The target is a bacterial tRNA (cytidine(34)-2'-O)-methyltransferase, an enzyme that methylates the ribose at the wobble position of certain tRNAs.

Its sequence is: MIHIILYEPEIPQNTGALIRLSANMGAHLHLIQPYAFDLSEKKVRRAGLDYAELANLKEHASLEACLETIKPNRVFALTTKTERYYTEPVFENGDAFLFGPETRGLPKDVIESVPEDQRLTIPMIPGGRSLNLANAVSVMAYEAWRQLGFDMNL

The site spans helices, strands and loops, and the binder is a 124-residue nanobody that starts as: EVQLVESGGGLVQPGGSLRLSCAASGRTSSGIAMGWYRQAPGKGRELVAGIRLSSGITGYADSVKGRFTISRDNAKNTLYLQMNSLRPEDTAVYYCAFGLLLFPYSKYDQAAYWGQGTLVTVSS

Numbering is sequential along each chain and follows no antibody scheme. On the target, the nonpolar L63, L67, P72, V75, V110 and V114 lie among the acidic E64, E68, E92, D109 and E112, the basic K71, R74 and K108, and the polar N73, S113 and Q118. All structures and binding outcomes here are computational estimates, and none has been measured. Every substitution is in the binder, and the starting design is the first running best.

The first step combines I32L in CDR1 with Y108D in CDR3. Binder I32 has no steady contact, while Y108 lies against target N73, R74 and E92 and hydrogen-bonds to E92. Is this variant expected to keep, gain or lose binding? It is likely to lose binding. L32 reaches target S113, but D108 holds nothing steadily, and binder K107 loses its salt bridge to target E92. A short acid is probably a poor replacement for a ring beside that glutamate.

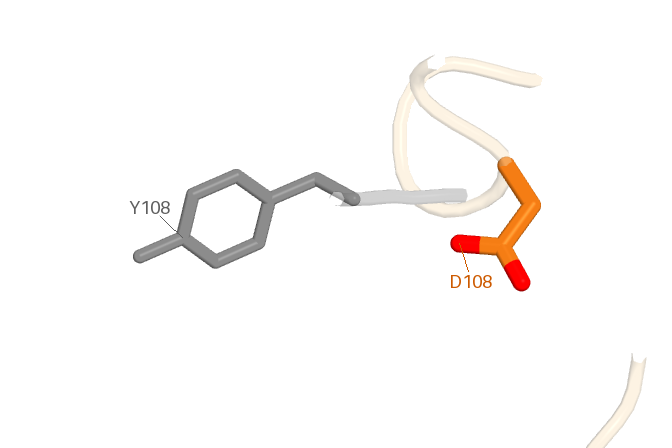
Y108D is shown with the old binder laid onto the new pose, the old side chain gray and the new orange; target residues, blue in close-ups, are too distant to be drawn here. Only one of the repeated predictions is pictured each time, with dashes for its possible hydrogen bonds; some don't hold up in repeat predictions, and the text doesn't count them.

Next come S106F and Q110E. Binder S106 hydrogen-bonds to the backbone of target N73, while Q110 rests on target R74 and hydrogen-bonds to Q118. How should this variant rank against the running best? Far below it, by prediction. It cannot be placed reliably on the target, so no new contacts are available to explain the drop. Either the added bulk or the added charge could be responsible.

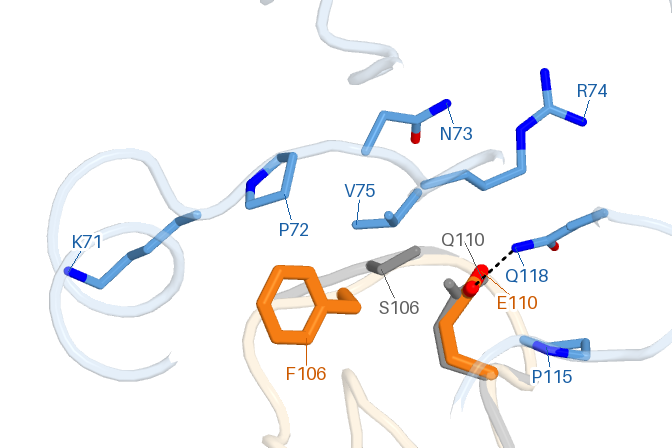
S106F and Q110E are shown with target residues including N73, R74 and Q118.

Another step pairs I32R with L101E. Binder I32 lacks a steady partner, whereas L101 sits among target L67, P72, R74 and V75. Does this variant outperform the running best? No, it is predicted to do far worse. Its position on the target is uncertain. Putting a carboxylate into a largely nonpolar patch is a plausible cause, although the arginine may contribute.

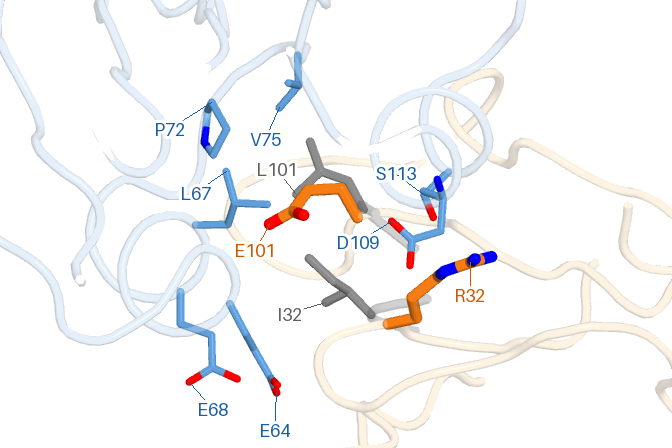
L101E and I32R are laid onto the earlier design's pose, with target residues including L67, P72, V75 and S113.

Now consider L101F with Q110N. Binder L101 occupies that same patch, and Q110 contacts target R74 and Q118. Is it fair to say that this variant outperforms the running best? Yes, it is predicted to bind better, and both substitutions carry forward. F101 keeps all four of the leucine's partners, N110 hydrogen-bonds to the backbone of target N73, and binder A112 gains contact with target V114. The ring may fill the patch more fully and the shorter amide may suit the backbone, but their effects cannot be separated.

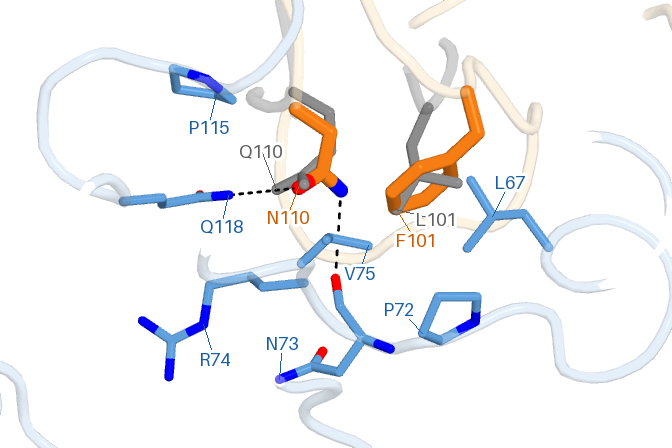
L101F and Q110N appear with target L67, P72, N73, R74, V75 and Q118.

The following step makes F101L and Y108N. Binder F101 covers the patch around target L67, and Y108 engages target N73, R74 and E92. Does the variant gain or lose affinity? It is computed to lose affinity. L101 no longer reaches target L67, and although N108 hydrogen-bonds to target N73, the bridge from binder K107 to target E92 disappears. The new hydrogen bonds apparently do not repay the loss of two rings.

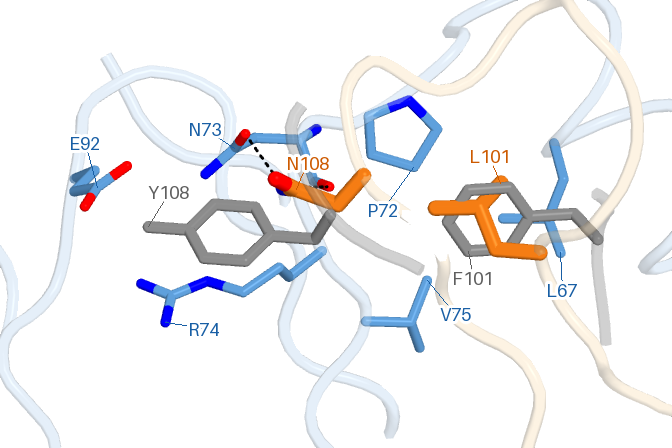
F101L and Y108N appear with target L67, P72, N73, R74, V75 and E92.

F103Y and Y113W exchange one aromatic residue for another. Binder F103 touches target L67 and E68, and binder Y113 leans on target E112. Should we expect binding to be kept, gained or lost? A gain is predicted, and both substitutions join the running best. Y103 lies against target K71, W113 hydrogen-bonds to the backbone of target E112, and binder R52 adds packing against target E68. Rings bearing polar groups may suit these charged surroundings, though neither substitution is tested alone.

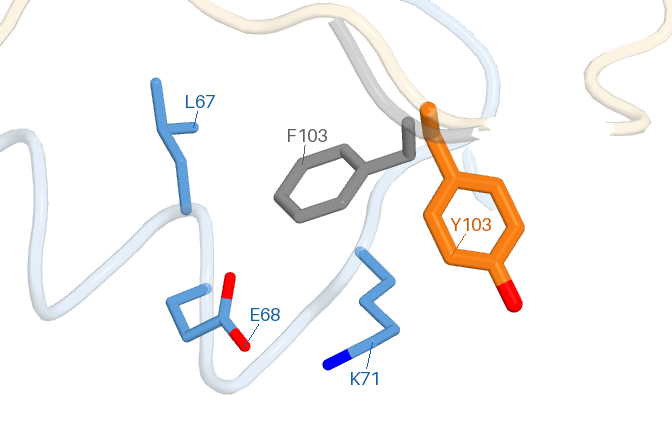
F103Y is shown with target L67, E68 and K71.

In CDR1, R27N and G31H replace residues that only graze target D109 and E64, respectively. Where should this variant rank against the running best? About level in predicted binding, so it is not carried forward. N27 remains marginal, while H31 hydrogen-bonds to target Y7. That bond may do little more than replace one to water.

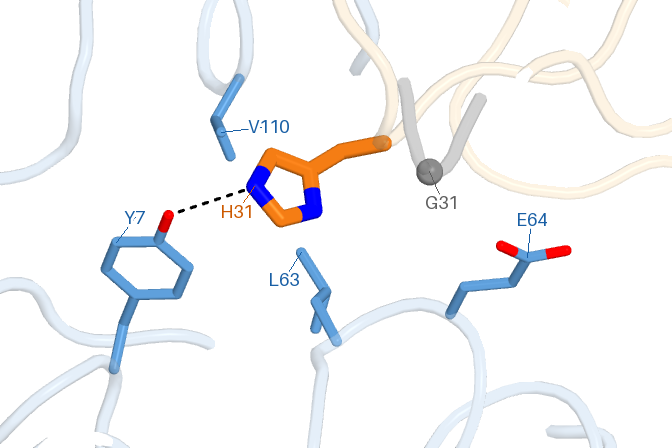
G31H is shown with target Y7, L63, E64 and V110.

In CDR2, the substitutions are R52G and S54R. Binder R52 forms salt bridges with target E64 and E68, and S54 hydrogen-bonds to target E64. Does this variant bind better than the running best? No, the two are predicted to perform alike, and the running best stays. The salt bridges vanish, but the binder backbone at positions 53 to 55 now hydrogen-bonds to target E64, and binder S55 bonds to target E68. These contacts, with R54 resting against target E64, probably compensate.

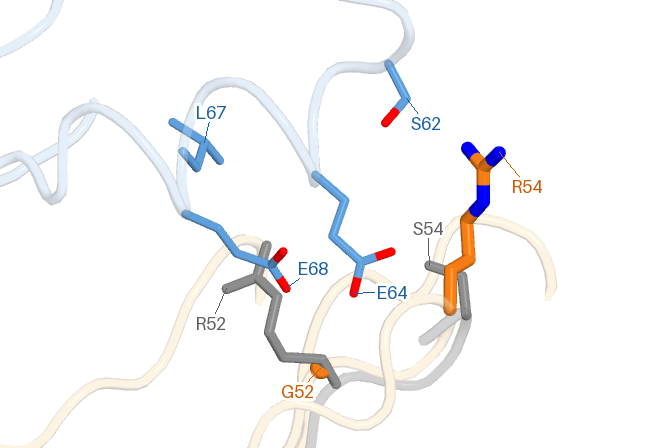
R52G and S54R appear with target S62, E64, L67 and E68.

R52Y is next paired with Y108D. Binder R52 bridges to target E64 and E68, while Y108 contacts target N73, R74 and E92. Is it true that this variant outperforms the running best? No, its predicted binding is far weaker. Y52 still touches both glutamates and hydrogen-bonds to target E68, but D108 again finds no steady partner. Losing the ring at 108 probably matters, and losing the charge at 52 may add to the cost.

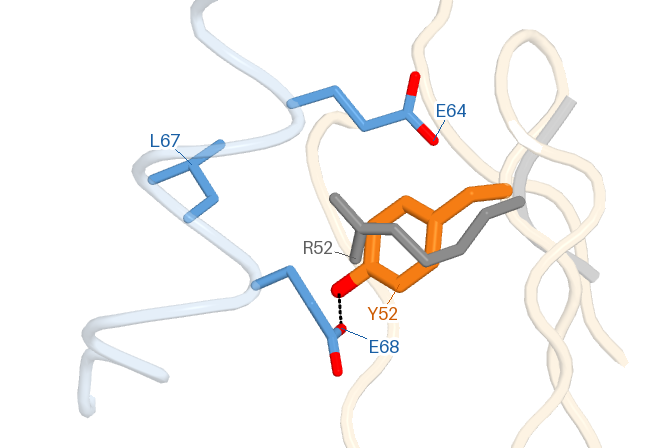
R52Y is shown with target E64, L67 and E68.

Take L100V with Y103L. Binder L100 nestles among target L63, L67, V75, S113 and V114 and shares a backbone-to-backbone hydrogen bond with S113, while binder Y103 rests on target K71. Is affinity gained or lost? A large loss is predicted. L103 still touches target K71, but V100 gives up target L63, L67 and the backbone bond. Valine, shorter and branched nearer the main chain, seems unable to span this patch, though the missing ring at 103 may also count.

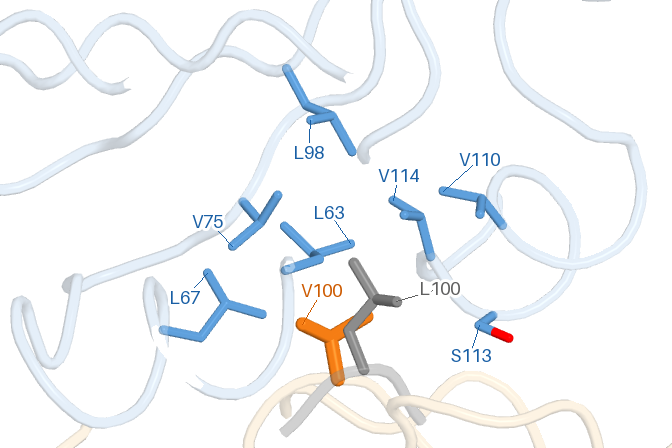
L100V appears with target residues including L63, L67, V75, S113 and V114.

Y103F and Y108R replace two binder tyrosines, the first against target K71 and the second against target N73, R74 and E92. Is this variant likely to keep, gain or lose binding? It is expected to lose binding. F103 shifts to target E68. R108 forms a salt bridge with target E92, but binder K107 loses its own, and the new arginine lies close to target R74. The likely result is one bridge traded for another, with repulsion added.

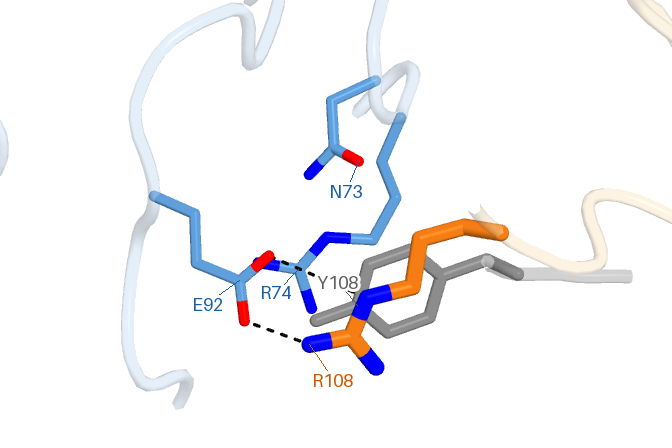
Y108R is shown with target N73, R74 and E92.

Back in CDR1, a step makes S29D and I32V. In the running best, S29 touches target D109 and I32 touches target S113. How should the variant be ranked? Roughly level in predicted binding, and neither substitution is kept. D29 sits near the like-charged target D109, and V32 only brushes target S113. Both changes look unfavorable, which suggests that the original contacts contribute little.

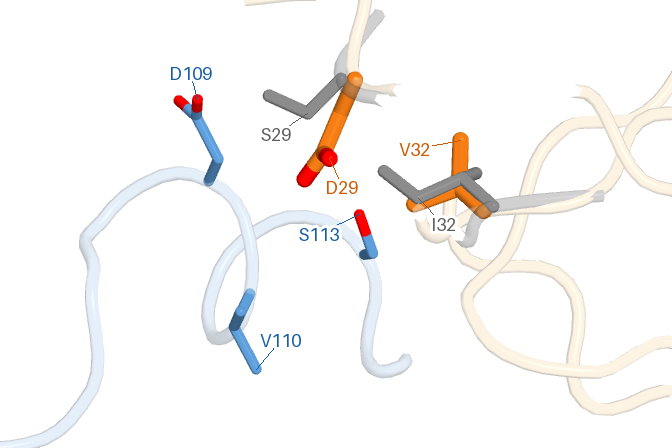
S29D and I32V appear with target D109, V110 and S113.

S29M comes with A111L. Binder S29 contacts target D109, and A111 just grazes target P115. Does this variant outperform the running best? No, it is predicted to underperform by a wide margin. Neither larger side chain makes more than glancing contact. Binder L100 loses target L63, while binder R27 gains a salt bridge to target E112. These contacts do not explain so large a drop.

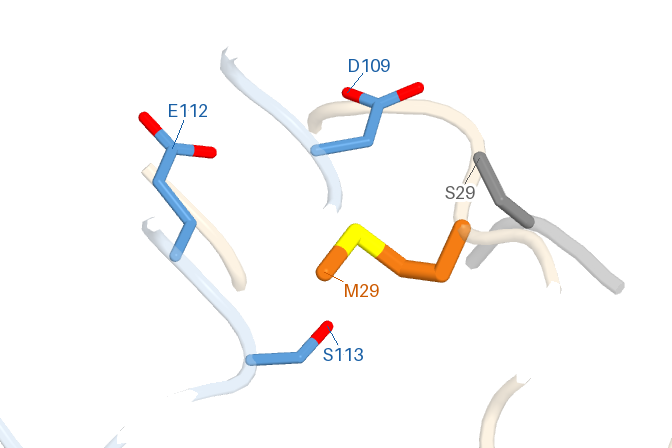
S29M is shown with target D109, E112 and S113.

Consider I32Y with N110D. Binder I32 rests on target S113, and N110 hydrogen-bonds to the backbone of target N73. Can this variant be said to outperform the running best? No, its computed binding is far worse. Y32 spreads over target L63, V110 and S113, but D110 loses the backbone bond. Aspartate lacks asparagine's hydrogen-bond donor, which may explain the loss, although burying the tyrosine hydroxyl could also be costly.

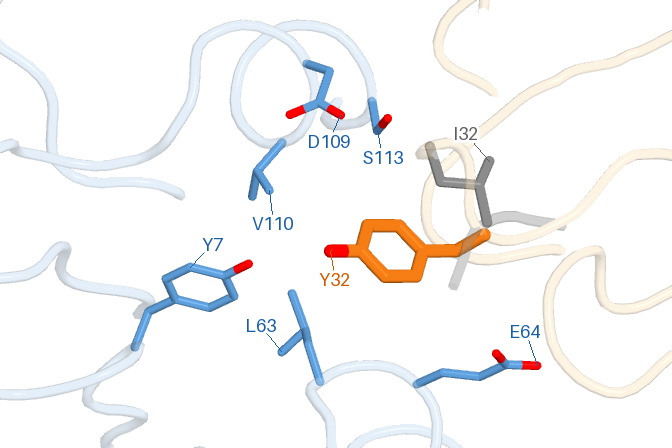
I32Y appears with target Y7, L63, E64, D109, V110 and S113.

G31Y and I32H alter neighbors. Binder G31 scarcely reaches target E64, while I32 contacts target S113. Does the variant gain or lose affinity? Neither, as predicted affinity is about unchanged, and the running best stands. Y31 stays marginal, whereas H32 touches target D109 and S113, hydrogen-bonding to S113 and the backbone of D109. The cost of stripping water from these polar groups may offset the new bonds.

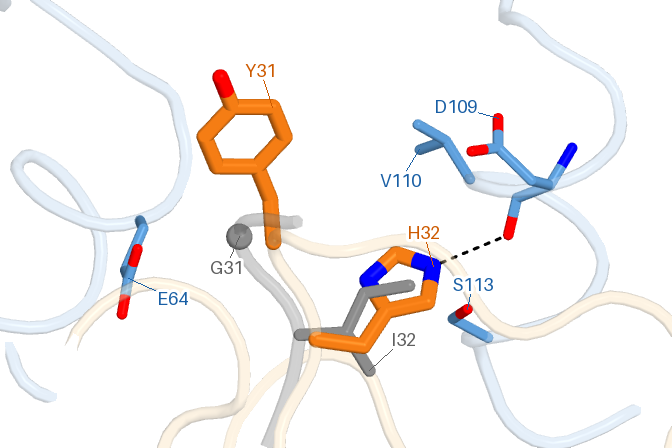
G31Y and I32H appear with target E64, D109, V110 and S113.

Y108R is now combined with N110T. Binder Y108 lies on target N73, R74 and E92, and N110 bonds to the backbone of target N73. Should binding hold, rise or fall? It is expected to fall sharply. R108 again takes over target E92 from binder K107 while sitting near target R74, and T110 makes no backbone bond. The drop exceeds that for Y108R with Y103F, suggesting that the asparagine at 110 matters.

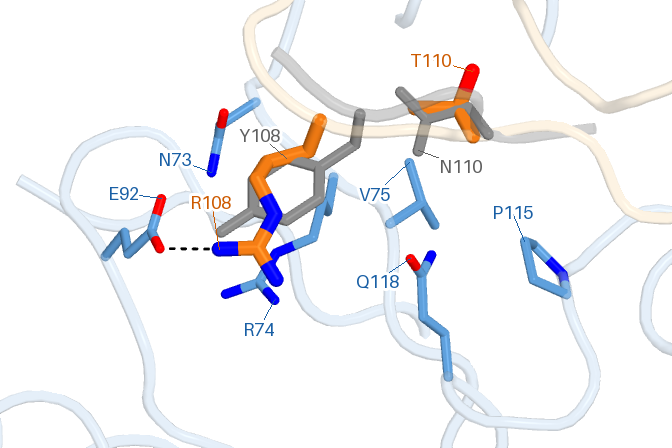
Y108R and N110T appear with target residues including N73, R74, E92 and P115.

Another step joins I32F with Y105G. Binder I32 touches target S113, and Y105 has no steady contact in the running best. Where should this variant rank? Above the running best in predicted binding, so both substitutions are kept. F32 lies across target D109, V110 and S113, G105 has no steady partner, and binder R27 gains a salt bridge to target E112. Broader packing without a polar group to bury is a plausible reason, but the glycine may also help CDR3 settle.

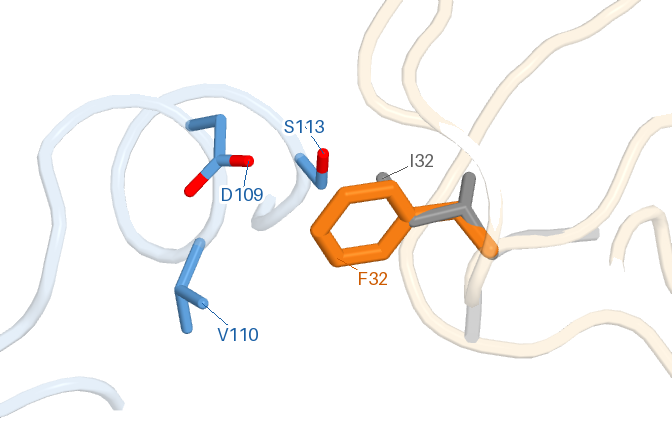
I32F is shown with target D109, V110 and S113.

This design is the best overall, carrying I32F, L101F, F103Y, Y105G, Q110N and Y113W. It is predicted to bind far better than the start, and its interface is modelled with confidence.

Its sequence is: EVQLVESGGGLVQPGGSLRLSCAASGRTSSGFAMGWYRQAPGKGRELVAGIRLSSGITGYADSVKGRFTISRDNAKNTLYLQMNSLRPEDTAVYYCAFGLFLYPGSKYDNAAWWGQGTLVTVSS

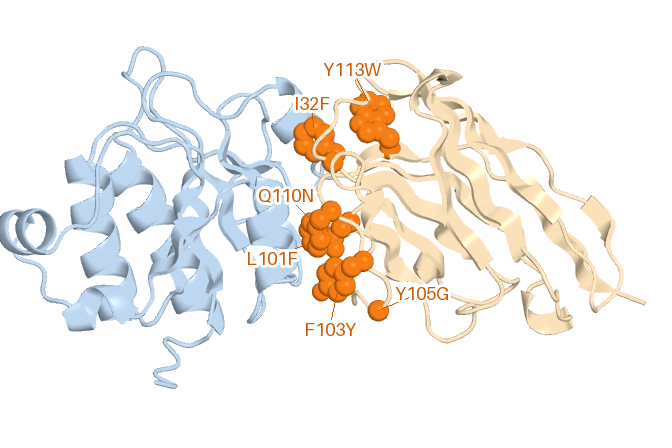
The whole final complex is shown with the target pale blue, the binder pale orange and the side chains that differ from the start as orange spheres.

Against this target, the predictions favor an interface carried mainly by CDR3, though paired substitutions make each position's role an inference. Leucine at binder position 100 and phenylalanine at 101 cover the nonpolar surface of target L63, L67, P72 and V75. Tyrosine at binder 108 suits target N73, R74 and E92 and leaves binder K107 its salt bridge, while asparagine at binder 110 holds the backbone of target N73. Binder Y103 and W113 are favored together, as are F32, against the helix bearing target V110, and G105. CDR2 appears able to meet target E64 and E68 with either salt bridges or hydrogen bonds, and binder positions 27 and 31 seem tolerant.

In the binder, the predictions argue against shortening 100, putting an acid at 101 or 110, using threonine at 110, or replacing the ring at 108 with a charged or small polar side chain. They also counsel caution with added bulk at 29, 106 and 111. Overall, they favor preserving close packing and hydrogen bonds to the target's backbone over collecting extra polar contacts at the edges.